The target is an acyl carrier protein from an unclassified Streptomyces. Its site combines a largely hydrophobic helical surface, edged by glutamates, with a neighbouring proline-rich loop. The binder is an 84-residue miniprotein with four helices.

Target sequence: MMDDLRTNTPEQGVDQAYAREVVLRVVAAYAPDGSGGITPATVLEEELGYNSLRLVELSFAIEELFGLGSPGTTHLPPIETVAQLQDFVAATVAAGTSEPPTPEAVEDALARV

Starting binder: MVSILFLFFMLRFLLEVLRPGRGGPYESFEELYEDIRERMRDELEDAYHQAREAWRTHHHRRERIQAIEQLLLDFLRAFLRRAR

Predicted structure:
Amino acid sequence: MMDDLRTNTPEQGVDQAYAREVVLRVVAAYAPDGSGGITPATVLEEELGYNSLRLVELSFAIEELFGLGSPGTTHLPPIETVAQLQDFVAATVAAGTSEPPTPEAVEDALARV
Amino acid sequence: MVSILFLFFMLRFLLEVLRPGRGGPYESFEELYEDIRERMRDELEDAYHQAREAWRTHHHRRERIQAIEQLLLDFLRAFLRRAR
């Protein structure tokens, strides 16, 4: 009873943590230069070999998993690190403009890479 | 109809091809996006859907990447012809 994590952790926090984990896994799977030791601080281009075209490809995978929608504004945050992409996706989940994928959808997407 | 994440990385790709800096036509993502929205909204949506379809249907990554690149370069060429 005292171990009911719902009273200590907002439901959005759990979904955001899951979203961040999914993003990390998808980034690792699409990485051109292999993916040993990826952390949130990892720089997508310099450390994983992404270029802008491979980032476009990555965007389709993330969009399909989370159901990302059209921009409501033209403000485009900087995305250079894994953490910045995680923060962006997690923010859309917290705002309710996207939904975390099912574990099954994630495994299917990773298998098709 | 264009996802925001695709838009961000596509604009990044286009700015890299356009060679920002010395007299480049655009200084920011917002400036480039506003011009595209004003002049080529339908073409942007078409390029997005075609690139996404290429991503979904090509089983070999090299073919996917080549198809996506060609679609974005075709869009850029059309944009440059109309940017005057």
């Amino acid at each position: 009873m005292m171990d009911d994590l719902r009273t200590n952790t907002p439901e959005q926090g759990v979904d955001q943590a899951y979203a961040r984990e999914v993003v990390l896994r998808v980034v690792a799977a699409y990485a051109p230069d292999g993916s040993g030791g990826i952390t949130p601080a990892t720089v997508l281009e310099e450390e994983l070999g992404y270029n802008s075209l491979r980032l476009v490809e990555l965007s389709f995978a993330i969009e399909e998993l989370f159901g990302l929608g059209s921009p409501g504004t033209t403000h485009l945050p900087p995305i250079e690190t894994v953490a910045q992409l995680q923060d962006f996706v997690a923010a859309t989940v917290a705002a309710g403009t996207s939904e975390p994928p099912t574990p099954e959808a994630v495994e299917d997407a990773l298998a098709r890479v | 109809m264009v996802s925001i994440l695709f838009l961000f990385f596509m604009l990044r790709f286009l700015l890299e091809v356009l060679r920002p800096g010395r007299g480049g036509p655009y200084e920011s993502f917002e400036e480039l996006y506003e011009d595209i929205r004003e002049r080529m909204r339908d073409e942007l949506e078409d390029a997005y859907h075609q690139a996404r379809e290429a991503w979904r249907t090509h089983h070999h990554r090299r073919e996917r990447i080549q198809a996506i690149e060609q679609l974005l370069l075709d869009f850029l060429r059309a944009f440059l012809r109309r940017a005057r």

All structures and binding effects here are model predictions, so experiments might show something different.

## Variant 1

What does Arg12Gln do in the binder's first helix?

Prediction: Predicted affinity holds steady. Arginine forms a salt bridge with target Glu45 and a hydrogen bond to the Ile79 backbone. Glutamine hydrogen-bonds to Glu45 and rests against target Ser52, which may compensate. The starting design remains the running best.

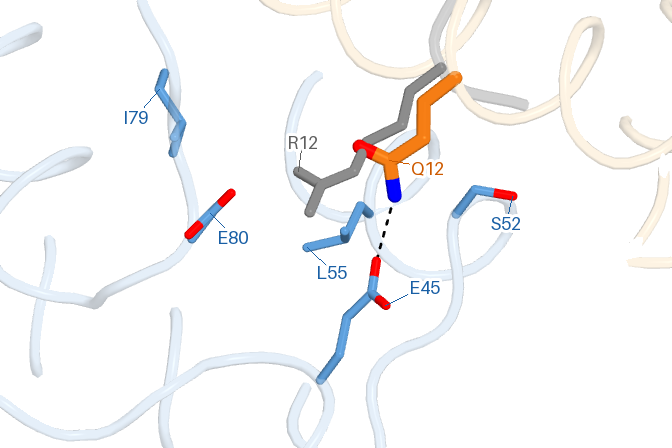
Arg12Gln near target Glu45, Ser52 and Ile79, with the old side chain gray, the new one orange and target residues blue. Each close-up shows one of several predicted models, with close polar atoms joined by dashes; a bond that most other predictions lack is treated as absent in the text.

## Variant 2

How does Phe6Tyr/Glu34Ser compare?

Prediction: It ties with the running best in silico and is set aside. Either ring at binder position 6 lies against target Val56 and Phe60, while shortening Glu34 removes only a glancing contact with target Thr74.

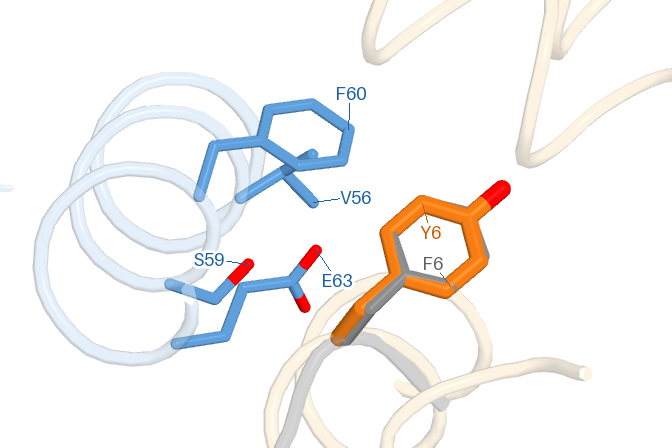
Phe6Tyr beside target Val56 and Phe60.

## Variant 3

What follows from Ile4Trp/Phe8Ile, both in the first helix?

Prediction: Computed affinity is about the same, so the starting design stays. Tryptophan keeps the backbone hydrogen bond to target Gly69 and adds one to Ser70, but leaves Leu76. Binder Ile8 retains target Leu76, trading Pro78 and Ile79 for Pro77 and Phe88.

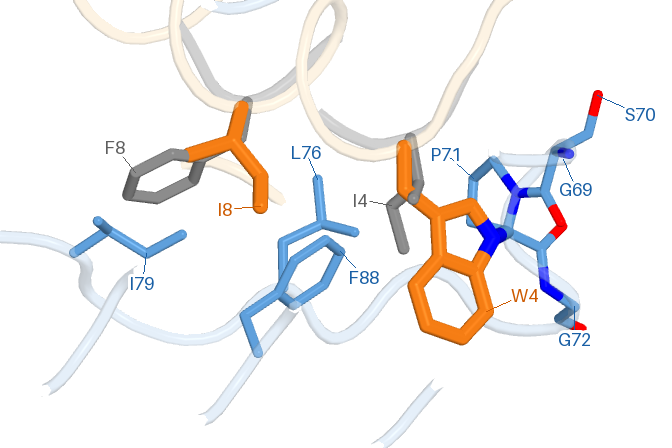
Ile4Trp/Phe8Ile among target Gly69, Ser70, Leu76 and Phe88.

## Variant 4

What is the effect of Phe8His/Glu30Asn?

Prediction: Modelled affinity barely moves, and neither change is kept. Histidine replaces phenylalanine's nonpolar contacts with a hydrogen bond to the target's Pro77 backbone, perhaps an even exchange. Binder position 30 only grazes the target before and after.

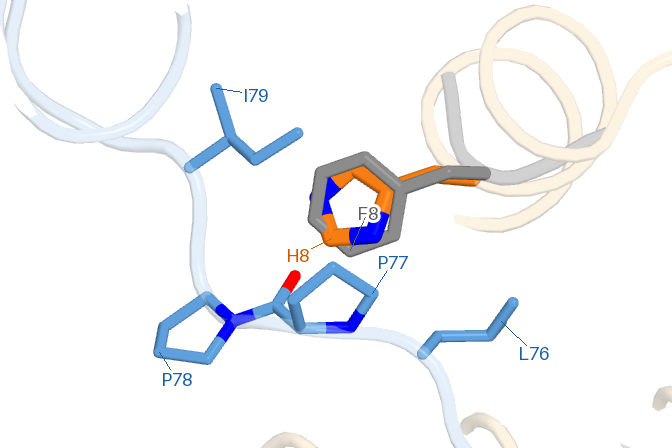
Phe8His alongside target Leu76, Pro77, Pro78 and Ile79.

## Variant 5

How does the second helix respond to Phe29Tyr/Glu30Met?

Prediction: The variant matches the running best in silico without replacing it. Binder position 29 largely loses its contact with target Leu76, while methionine settles against Leu76 and Thr74, so the effects may cancel.

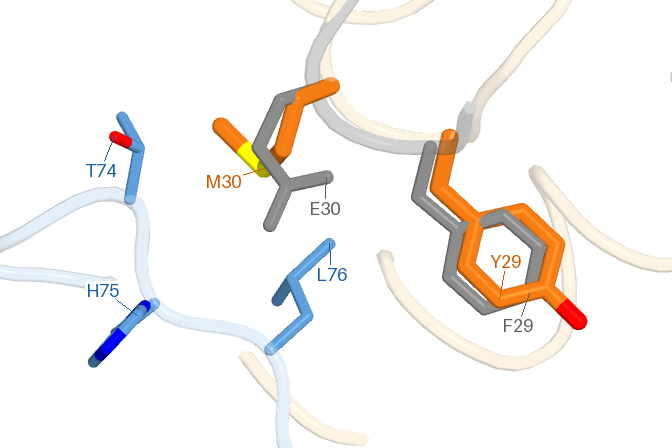
Phe29Tyr/Glu30Met near target Thr74, His75 and Leu76.

## Variant 6

What happens with Arg56Asn in the third helix?

Prediction: Predicted affinity decreases, and the change is dropped. Arginine forms a salt bridge with target Glu64, which the shorter, neutral asparagine scarcely reaches. Losing that length and charge beside an acidic patch is a plausible cause.

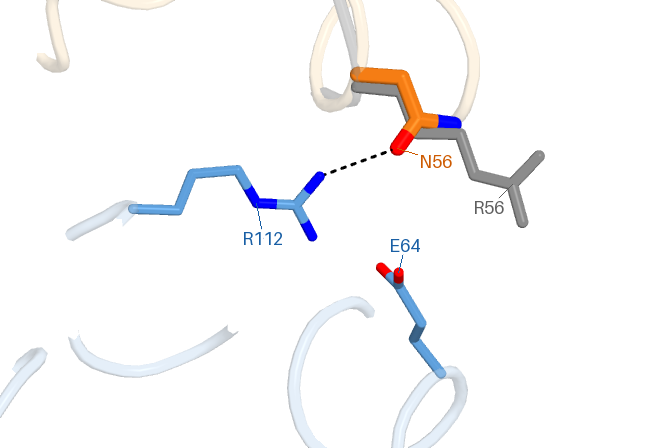
Arg56Asn with target Glu64 and Arg112.

## Variant 7

How does Phe13Tyr/Glu16Asp fare?

Prediction: It underperforms in silico and is discarded. Tyrosine preserves the ring's contact with target Ser52, but aspartate, one carbon shorter than glutamate, loses the hydrogen bond to that serine. This loss may matter, although the two changes are not tested separately.

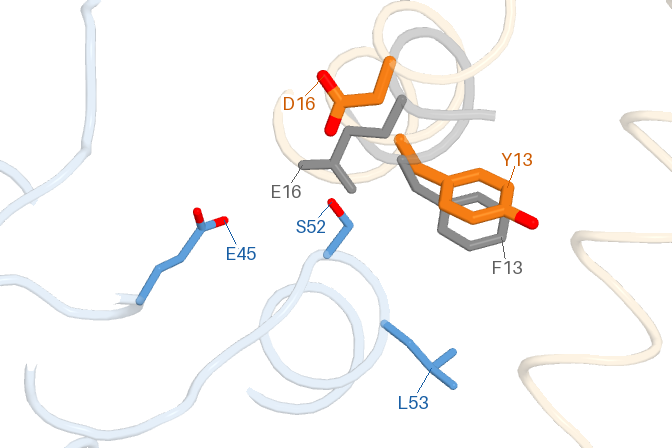
Phe13Tyr/Glu16Asp near target Glu45, Ser52 and Leu53.

## Variant 8

What does Phe8Ile do alone?

Prediction: Predicted affinity increases, making this the running best. Isoleucine touches target Leu76 and Pro77, where phenylalanine touched Leu76, Pro78 and Ile79. Binder Glu30 now meets target Thr74 and His75, and binder Tyr33 meets target Pro71. A compact aliphatic side chain may let the loop settle against the second helix. By inference, Ile4Trp offsets this benefit in variant 3.

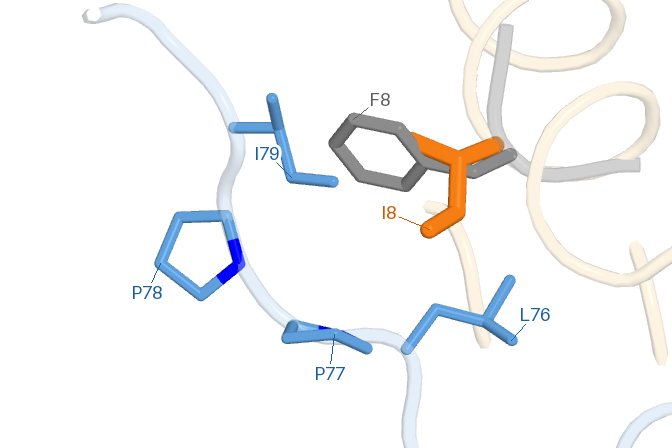
Phe8Ile beside target Leu76, Pro77, Pro78 and Ile79.

## Variant 9

With binder Ile8 carried forward, what does Tyr48Leu/Ile65Glu do?

Prediction: Computed affinity decreases sharply, and the pair is rejected. Leucine still touches target Phe60 but loses tyrosine's hydrogen bond to Glu63. In the fourth helix, glutamate gives up isoleucine's contacts with target Leu53 and Arg54 and puts negative charge beside Glu57. Binder Ile4 also loses its backbone bond to target Gly69. Repulsion and lost contacts probably both contribute.

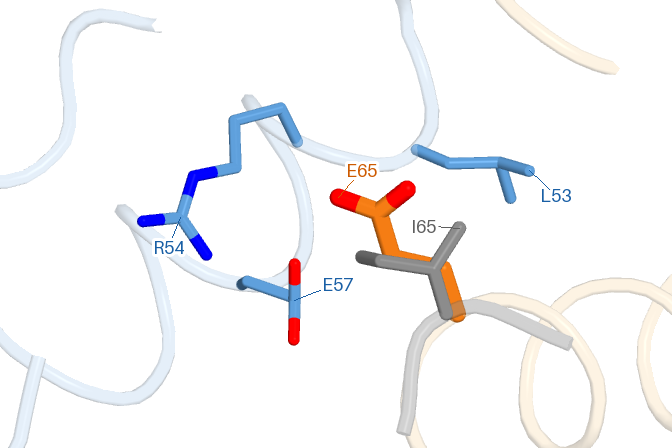
Ile65Glu among target Leu53, Arg54 and Glu57.

## Variant 10

Where does Val2His/Ile68Gln leave the design?

Prediction: It underperforms the running best in silico and is not retained. Polar glutamine only brushes target Phe60, against which isoleucine sat. Histidine reaches target Pro71, but the binder's backbone hydrogen bonds to target Ser70 and Gly69 disappear. Either change could be responsible.

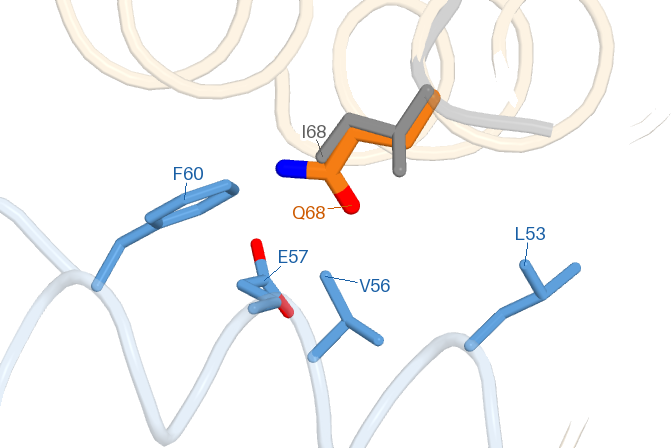
Ile68Gln near target Leu53, Val56, Glu57 and Phe60.

## Variant 11

What comes of Met1Ser/Phe29Ala?

Prediction: This pair outperforms the running best in silico, and both changes are carried forward. Serine hydrogen-bonds to target Ser70, which methionine hardly touched. Binder position 29 stays marginal to target Leu76, but neighbouring Glu30 now contacts that leucine as binder Ile4 leaves it. The gain could reflect the new bond, room freed by alanine, or both.

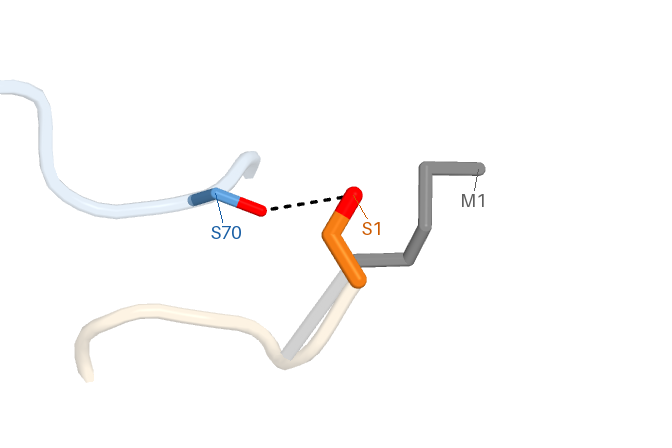
Met1Ser beside target Ser70.

## Variant 12

Does Ile68Leu alter the picture?

Prediction: Modelled affinity is essentially unchanged, so isoleucine stays. Leucine keeps the contact with target Phe60 while exchanging Leu53 for Glu57, suggesting that either aliphatic shape can cover the ring.

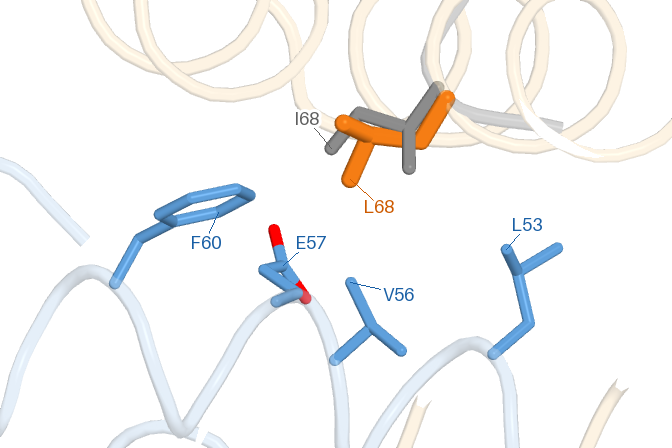
Ile68Leu near target Leu53, Glu57 and Phe60.

## Variant 13

What is the result of Arg56Val/Glu69Ile?

Prediction: Expected affinity decreases, and neither change is kept. Valine gains a backbone hydrogen bond to target Arg112 but forfeits the Glu64 salt bridge, echoing variant 6. Isoleucine touches target Leu53 as glutamate did, while binder Ile68 loses that contact. Removing arginine is the likelier cause, though it is not isolated here.

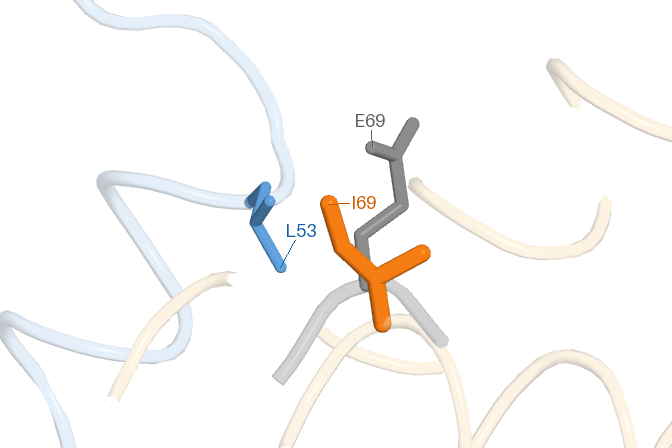
Glu69Ile beside target Leu53.

## Variant 14

How does Ser3Pro/Glu16Arg perform?

Prediction: It draws level in silico, leaving the running best in place. Arginine turns a like-charge pairing with target Glu45 into a salt bridge but loses the hydrogen bond to Ser52. Proline gives up serine's hydrogen bond to target Glu63. Gains and losses may balance.

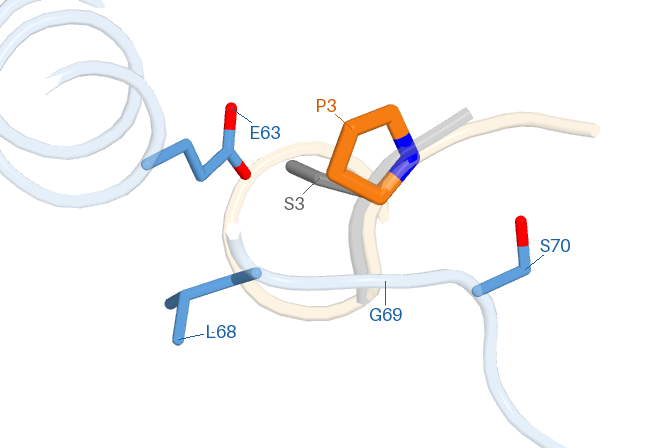
Ser3Pro near target Glu63, Leu68, Gly69 and Ser70.

## Variant 15

What about Ser3Pro/Arg12Gln?

Prediction: There is little change in predicted affinity, and the pair is set aside. Proline again touches target Glu63 without a hydrogen bond, and glutamine replaces the salt bridge to target Glu45 with a hydrogen bond. As in variant 1, charge at binder position 12 appears dispensable.

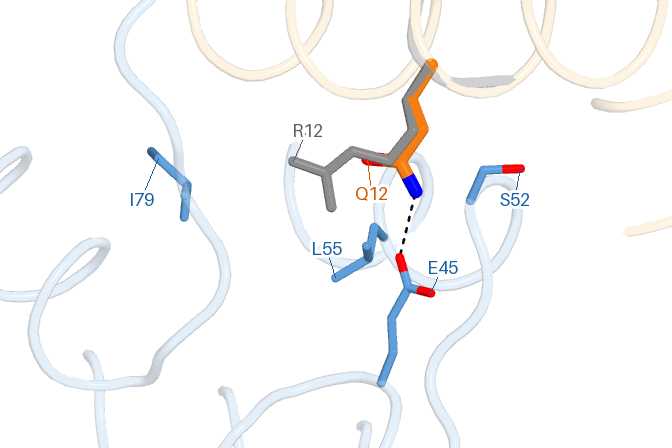
Arg12Gln among target Glu45, Ser52, Leu55 and Ile79.

## Variant 16

What does the charge reversal Arg61Glu do in the fourth helix?

Prediction: Computed affinity stays about level, so the change is not adopted. Glutamate replaces a like-charge encounter with target Arg54 by a salt bridge, but sits near target Glu57, apparently trading one repulsion for another.

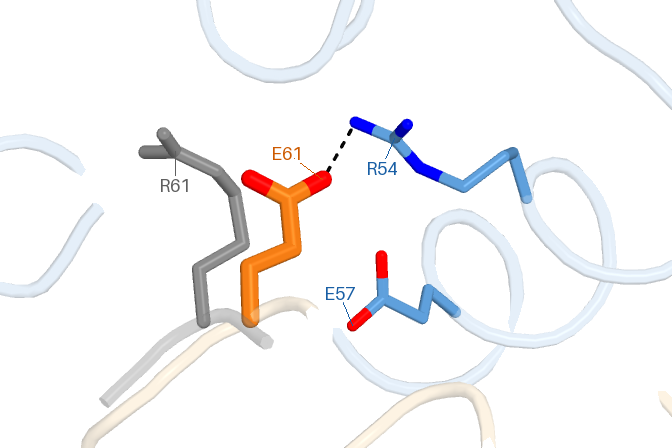
Arg61Glu with target Arg54 and Glu57.

## What the target favors

The best design overall is variant 11, which carries Met1Ser/Phe8Ile/Phe29Ala and outperforms the start in silico.

Final binder: SVSILFLIFMLRFLLEVLRPGRGGPYESAEELYEDIRERMRDELEDAYHQAREAWRTHHHRRERIQAIEQLLLDFLRAFLRRAR

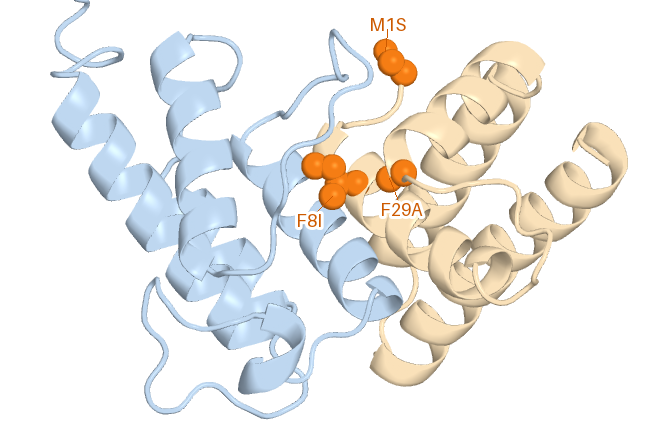
The final complex, with the target pale blue, the binder pale orange and the side chains changed by Met1Ser/Phe8Ile/Phe29Ala as orange spheres.

The modelled interface rests on a hydrophobic centre. Binder Ile4, Leu5, Phe6 and Phe9 cover a surface including target Val56, Ile62, Ile79 and Phe88, while binder Tyr48, Trp55 and Ile68 surround target Phe60. Binder Leu5, Phe9 and Trp55 are never varied, so their importance is inferred from contacts alone.

Along the target's loop, the predictions favor isoleucine at binder position 8 and the small residues Ser1 and Ala29 together. At the polar rim they favor a long, positive side chain at binder position 56, although its salt bridge disappears in variant 1 without evident cost. Binder position 12 accepts arginine or glutamine, and position 68 accepts isoleucine or leucine.

The predictions argue most strongly against combining the loss of binder Tyr48 with an acid at position 65. With the same caution about paired changes, they also disfavor Val2His/Ile68Gln, which loosens the cover over target Phe60 and the backbone bonds to the loop, and Phe13Tyr/Glu16Asp, which gives up a hydrogen bond without replacing it.